# Fitting a minibinder to a Nudix hydrolase surface

The binder covers a surface made mostly of loops, where aromatic rings and prolines lie among acidic and basic side chains. It belongs to the target, a Nudix hydrolase domain-containing protein from Actinomycetes. The binder has 67 residues and three helices.

Target sequence: MASGVLFTDGGDRVLLVEPSYKPQWEIPGGSVDENESPWATASRELAEELGMTRQPGRLLVVDHVLPQEPWTEAVVFVFDGGVLSQSEVDKLEFVDGEILSAGFYDIGQARKLLRDRLAGRVEAALSALQSGTTVLCEQGRPVG

Starting binder: SEARRRLLDAVLRKTERTFRRPGGEELYRRISAAQEPLAERFDAGDEAALDELLRLTRAFWAEHAPN

Co-folded model of the target and the binder:
Amino acid sequence: MASGVLFTDGGDRVLLVEPSYKPQWEIPGGSVDENESPWATASRELAEELGMTRQPGRLLVVDHVLPQEPWTEAVVFVFDGGVLSQSEVDKLEFVDGEILSAGFYDIGQARKLLRDRLAGRVEAALSALQSGTTVLCEQGRPVG
Amino acid sequence: SEARRRLLDAVLRKTERTFRRPGGEELYRRISAAQEPLAERFDAGDEAALDELLRLTRAFWAEHAPN
């Protein structure tokens, strides 16, 4: 299991982060630890990655990731993080250098920075936020 | 420096959380075995070892990480 957090600028742009340890961009989040819920993971990753003491809001997306050798299936949760101003983003502290930078991007730019599955998941999460719903995805694509 | 030691610890932790899971056990064994001597060199004062560790880790993630 893994958890991610969707932050917006109050419009259609989403917060992406640039990790030091991998070439692809991400949304804030990470893998669920043993004996930890997906919601608790989201809170922990916000503190670890962004120095932010914030509880995530409602669930926006559940994404079922099909098995792909050597990986078994996975489930990814995306929670609403709320709105951040550019001033708040400028004040983020990347405490241990795990994250190099963060910024707001529209969906078109997000699709260029993220791998396809994550980009689809983020787009579904933004749609769920704007419509007041929760979306089930498979492989980063809405179903149902 | 202290900041670079924290970065090392964070990268090792994120590596474990990502790869040390069902299906990834052999991949985790491979990456941790490659990271360990570099982490030891860094702990011994070789600052460049962290840069090498990051480069190796980024390449490994690009090739093997789950999506």

All structures and binding effects here are computed, and confirming them would take experiments. Each variant is made from the best binder so far, the incumbent, and compared with it.

## H64Y and A65I

Is the binder predicted to bind better with H64Y and A65I?

Result: No, about the same. At the end of helix 3, Tyr64 keeps histidine's backbone hydrogen bond to target Trp71. Ile65, in the binder's tail, rests against that ring, which alanine only grazed. The added packing brings no evident benefit, and the incumbent stays.

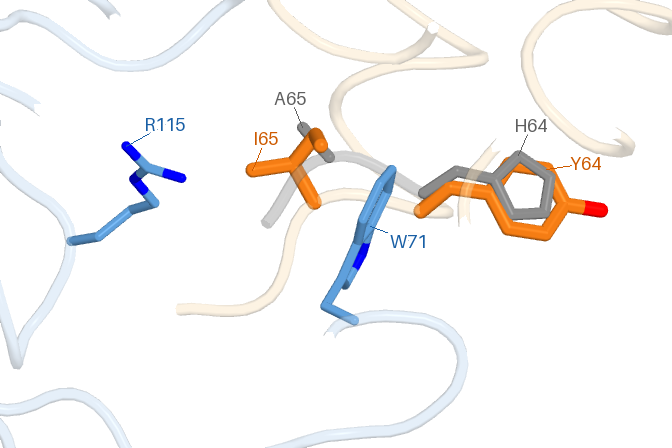
H64Y and A65I beside target Trp71 and Arg115, with old side chains gray, new ones orange and target residues blue. Each close-up shows one of several predicted models, with close polar atoms joined by dashes; the text counts only contacts that most of the models share.

## R58Y and A65D

Tighter or looser predicted binding after R58Y and A65D?

Result: Tighter, making this the incumbent. On helix 3, Tyr58 lies against target Tyr21, Lys22 and Pro23 but lacks arginine's hydrogen bonds to the target backbone. Unlike alanine, Asp65 forms a salt bridge with target Lys22 and a backbone hydrogen bond to target Arg115. Either change could be responsible.

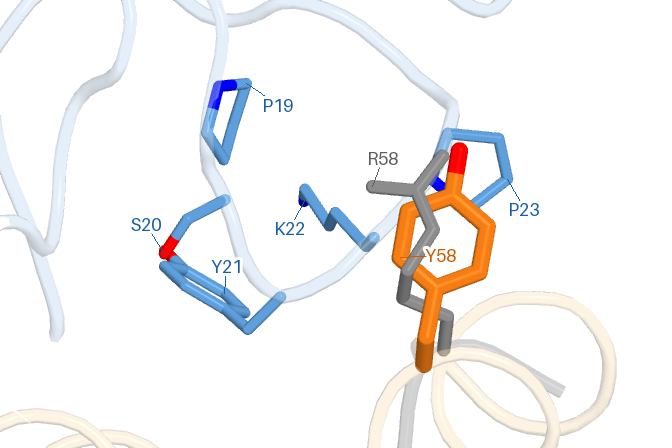
R58Y beside target residues Pro19 through Pro23.

## K14Y and G24Y

In what direction, if any, would K14Y and G24Y move predicted binding?

Result: Sharply downward, so the incumbent stays. On helix 1, Lys14 paired with target Glu45, Glu49 and Glu98, which neutral tyrosine cannot do. On helix 2, Gly24 skimmed target Trp71. The variant cannot be placed reliably, so lost charge and added bulk are only possible explanations.

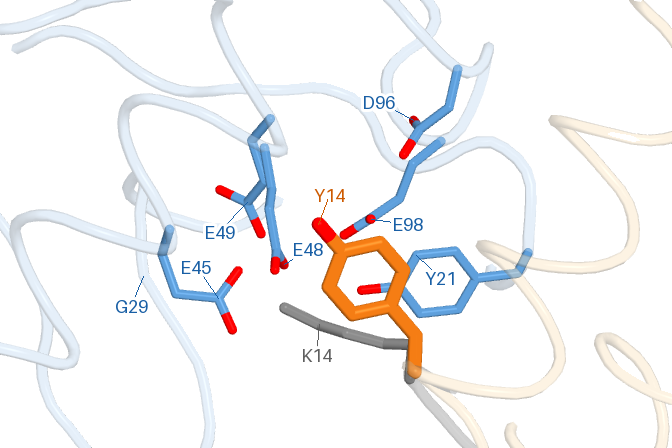
K14Y, overlaid on the earlier pose, near target Tyr21, Glu45, Glu49 and Glu98.

## N67D

Would you keep the N67D variant or drop it?

Result: Either way; predicted binding doesn't shift. The binder's last residue retains its backbone hydrogen bond to target Arg115 and gains a salt bridge with target Arg117. A charge pair at an exposed chain end may be worth little. The incumbent stays.

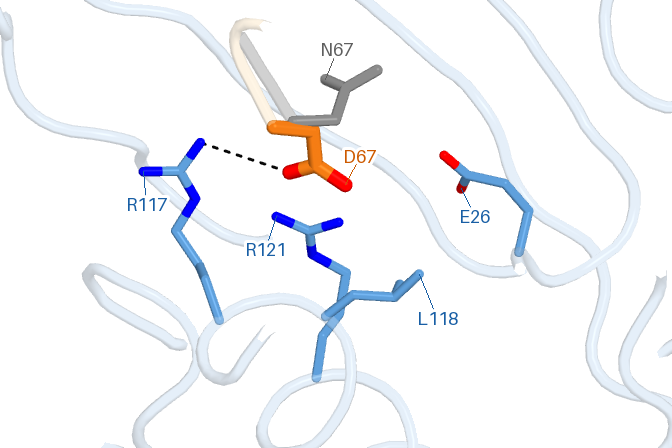
N67D near target Glu26, Arg117 and Arg121.

## L7H and H64M

Does modelled binding improve with L7H and H64M?

Result: No, it is about the same. Like leucine, His7 on helix 1 touches target Gly97, and it adds hydrogen bonds to target Ser20, Asp96 and Gly97. These may merely replace bonds to water. Binder position 64 remains peripheral, and neither change is kept.

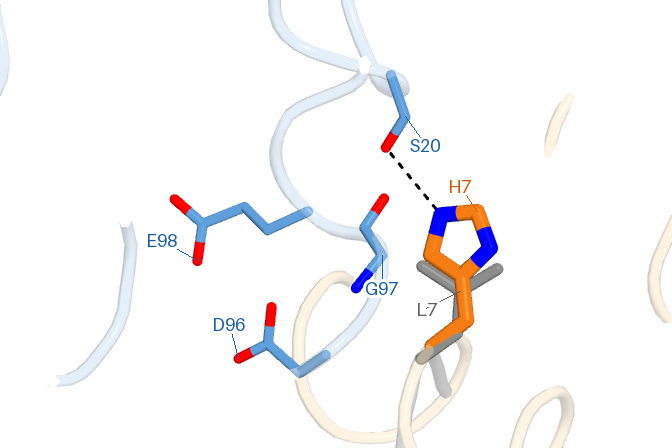
L7H near target Ser20, Asp96 and Gly97.

## R6I and N67D

Should we expect tighter or looser binding after R6I and N67D?

Result: Tighter in the prediction, and both changes join the incumbent. Asp67 adds salt bridges with target Arg117 and Arg121. On helix 1, Ile6, like arginine, hardly meets the target, but binder Ala10 shifts from target Asp96 to Gly97 and Glu98. Since N67D alone made little difference, R6I probably contributes, perhaps by reseating the helix.

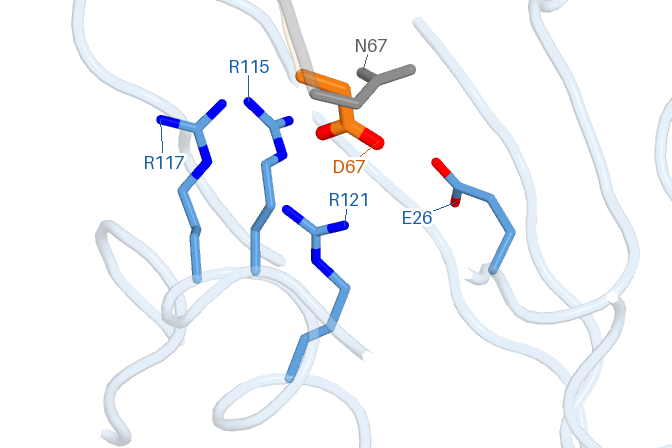
N67D among target Glu26, Arg115, Arg117 and Arg121.

## D9E and D67N

Which way, if any, would D9E and D67N move computed binding?

Result: It stays put, as does the incumbent. Binder position 9, on helix 1, makes no lasting contact with either acid. Asn67 gives up the salt bridges but keeps backbone hydrogen bonds to target Arg115 and Arg117, again suggesting that charge here is dispensable.

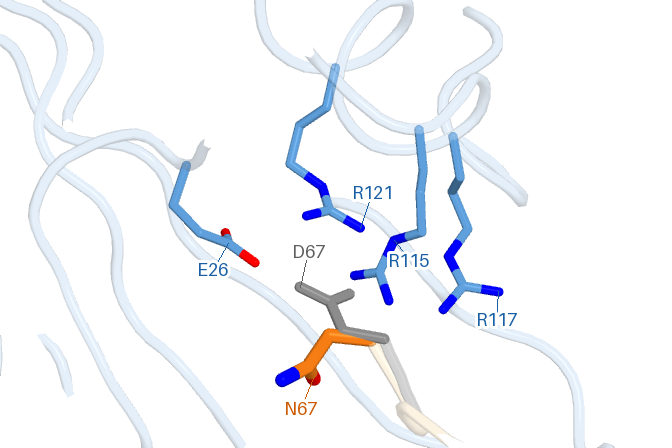
D67N near target Arg115, Arg117 and Arg121.

## I6R and W61F

Would you keep or drop the variant with I6R and W61F?

Result: Drop it; predicted binding suffers. On helix 3, Phe61 meets target Tyr21 and Lys22 as tryptophan did, with a smaller ring. Arg6 makes little contact, while binder Ala10 returns to target Asp96 and binder Val11 loses target Tyr21. This variant alone cannot separate the two changes.

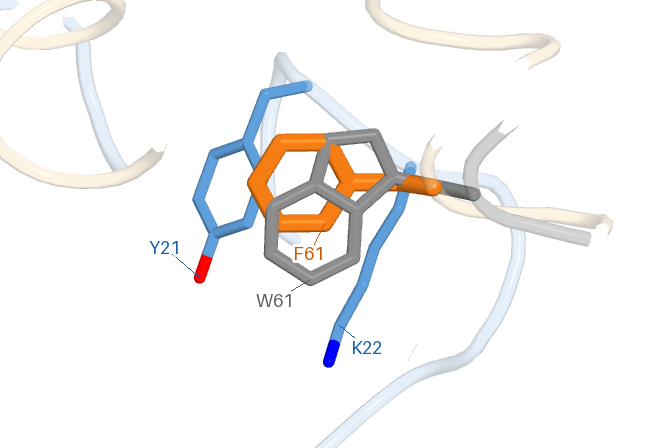
W61F against target Tyr21 and Lys22.

## V11T and G24I

Is binding expected to be better with V11T and G24I?

Result: No, worse, so neither is kept. Val11 on helix 1 nestled against target Ser20 and Tyr21, whereas the more polar threonine only brushes the ring. Ile24 gains packing that glycine lacked, against target Pro70 and Trp71. Losing the valine's nonpolar contact may outweigh that gain.

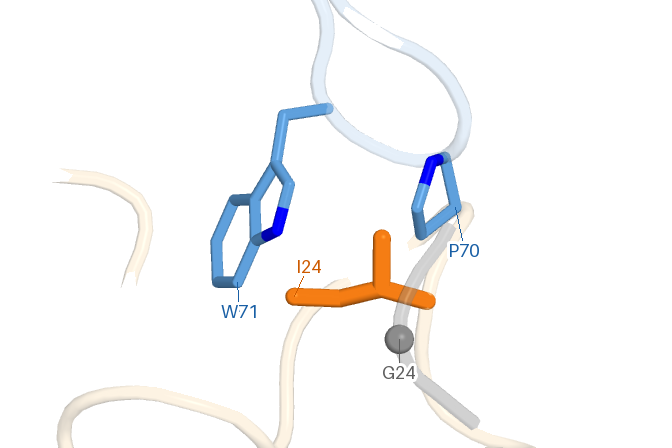
G24I beside target Pro70 and Trp71.

## Y58R

Tighter or looser modelled binding after Y58R?

Result: Tighter, giving a new incumbent. In the current pose, Tyr58 hydrogen-bonds to the backbone of target Ser20. Arginine also reaches that of target Pro19 while still lying along Tyr21 to Pro23, plausibly because its long, donor-rich side chain suits backbone carbonyls. This reversal suggests that A65D drove the earlier joint gain.

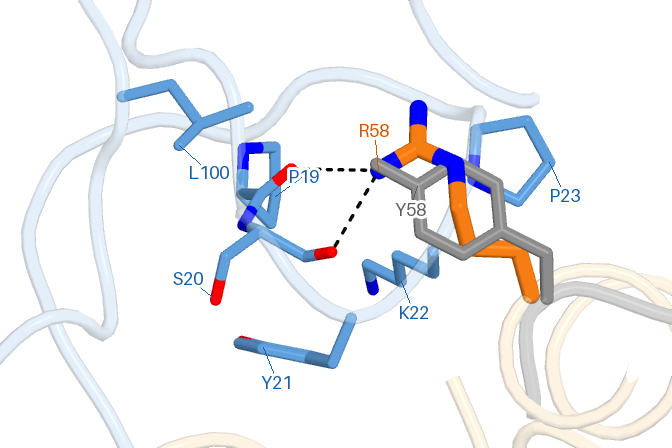
Y58R beside target Pro19 through Pro23 and Leu100.

## P66L

In what direction, if any, would P66L move predicted binding?

Result: Downward, so proline stays. In the tail, Leu66 keeps the contact with target Trp71 and adds target Gln68. The contacts don't explain the loss; proline's rigidity may help position the tail.

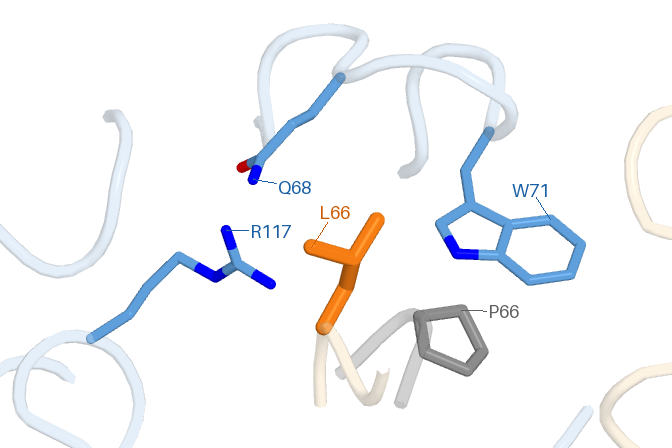
P66L near target Gln68, Trp71 and Arg117.

## R58D and D65W

Would you keep or drop the variant with R58D and D65W?

Result: Drop it; computed binding weakens. Asp58 bonds to the backbone of target Lys22 but loses arginine's hold on target Pro19, Ser20 and Tyr21. Trp65 trades salt bridges with target Lys22 and Arg115 for contact with target Trp71. Both losses could matter.

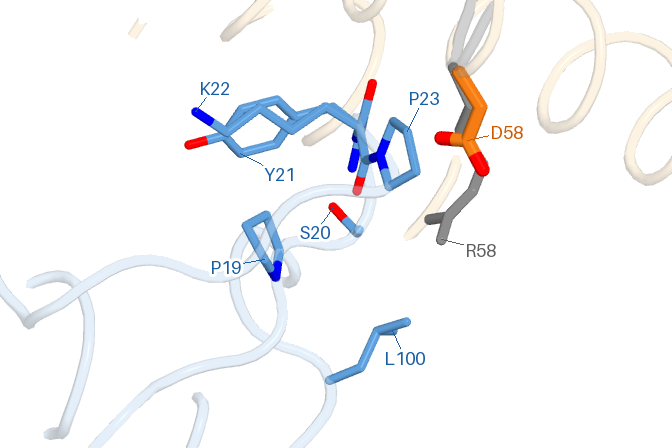
R58D beside target Pro19 through Pro23.

## F19H and D65V

Is the binder predicted to bind better with F19H and D65V?

Result: No, far worse, and the incumbent stays. Phe19 on helix 1 leaned on target Trp71, while histidine finds no stable partner. Val65 touches target Arg115 but cannot form aspartate's salt bridges. Aromatic packing and charge pairing vanish together, so their shares are unclear.

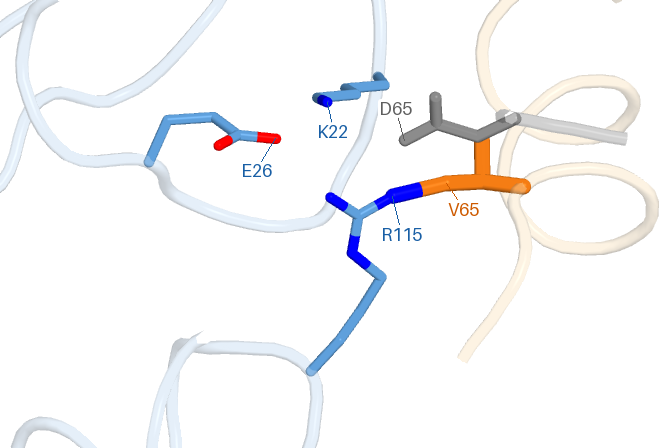
D65V near target Lys22, Glu26 and Arg115.

## K14Y and R21F

Tighter or looser computed binding after K14Y and R21F?

Result: Much looser, so both are dropped. Tyr14 keeps lysine's contact with target Tyr21 and adds a hydrogen bond to target Glu98. In the loop after helix 1, binder Phe21 keeps arginine's contact with target Trp71 and adds Pro70. These contacts leave the loss unexplained, though removing positive charge near the target's acids may hurt.

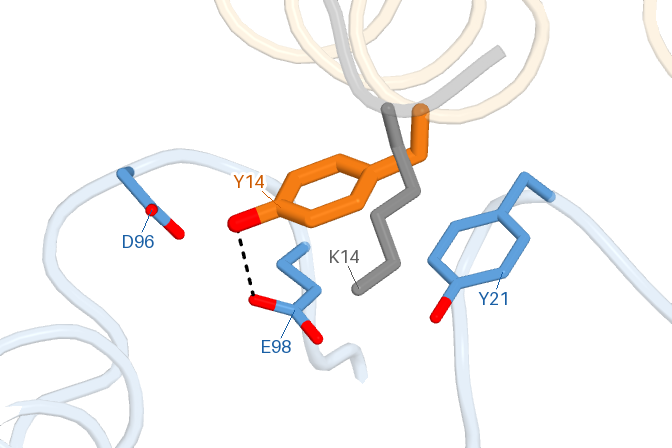
K14Y near target Tyr21, Asp96 and Glu98.

## W61F and D67Q

Which way, if any, would W61F and D67Q move modelled binding?

Result: Neither way, and the incumbent remains. Phe61 preserves the packing against target Tyr21 and Lys22. Gln67 exchanges a salt bridge with target Arg117 for a backbone hydrogen bond to target Arg115. Tolerance of Phe61 here points to I6R as the likelier cause of their earlier joint loss.

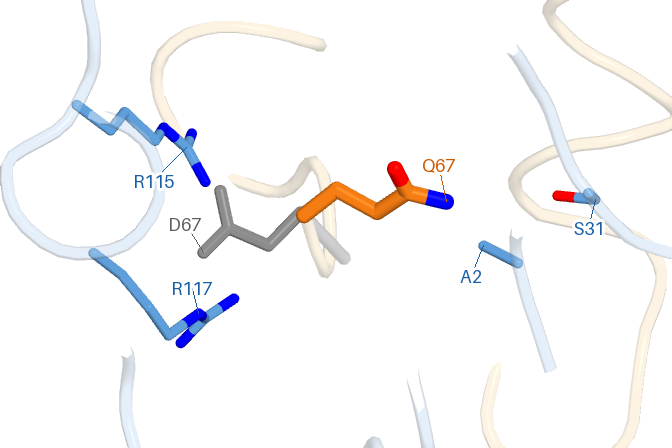
D67Q near target Arg115 and Arg117.

## V11S and P22M

Would you keep or drop the variant with V11S and P22M?

Result: Drop it; predicted binding suffers greatly. Ser11 loses valine's snug contact with target Ser20 and Tyr21. In the binder's loop, Met22 settles against target Trp71, which proline scarcely reached, and its backbone bonds to target Thr72. A polar residue at binder position 11 again accompanies a loss, although removing proline may also cost.

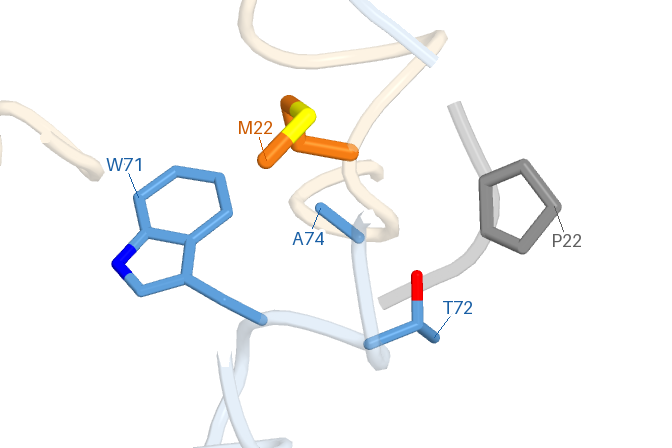
P22M near target Trp71, Thr72 and Ala74, with the old binder overlaid on the new pose.

## The final design

The best design is the Y58R variant: SEARRILLDAVLRKTERTFRRPGGEELYRRISAAQEPLAERFDAGDEAALDELLRLTRAFWAEHDPD

It differs from the start by R6I, A65D and N67D. It is predicted to bind far better, with a confidently modelled interface.

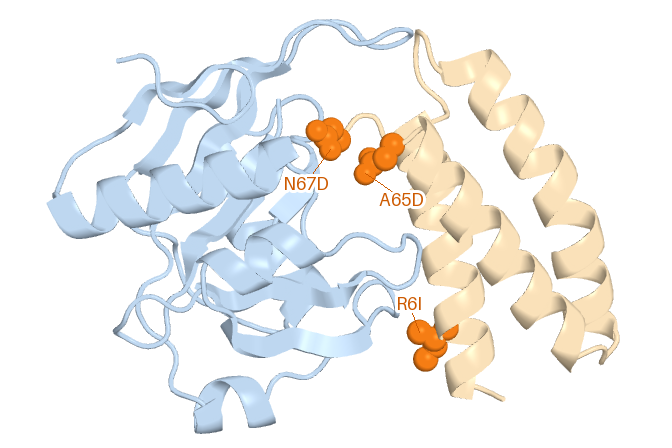
The final complex, with the target pale blue, the binder pale orange and side chains that differ from the start as orange spheres.

## What this target wants

The predictions favor a binder that surrounds the target's Pro19 to Pro23 loop. It uses Arg58 for hydrogen bonds to the target backbone, nonpolar Val11 against target Tyr21, and an aromatic ring at binder position 61. In the tail, they favor acidic Asp65 beside target Lys22 and Arg115, followed by rigid Pro66, while binder positions 64 and 67 are more forgiving. On helix 1, Ile6, positive Lys14 and aromatic Phe19 appear worth keeping.

Single changes support Arg58 over tyrosine and Pro66 over leucine; the other preferences are inferred from paired changes. With that caution, the predictions argue against polar residues at binder position 11, tyrosine at 14 and hydrophobic replacements for Asp65. They also discourage chasing extra packing around target Trp71, which repeatedly came without any gain.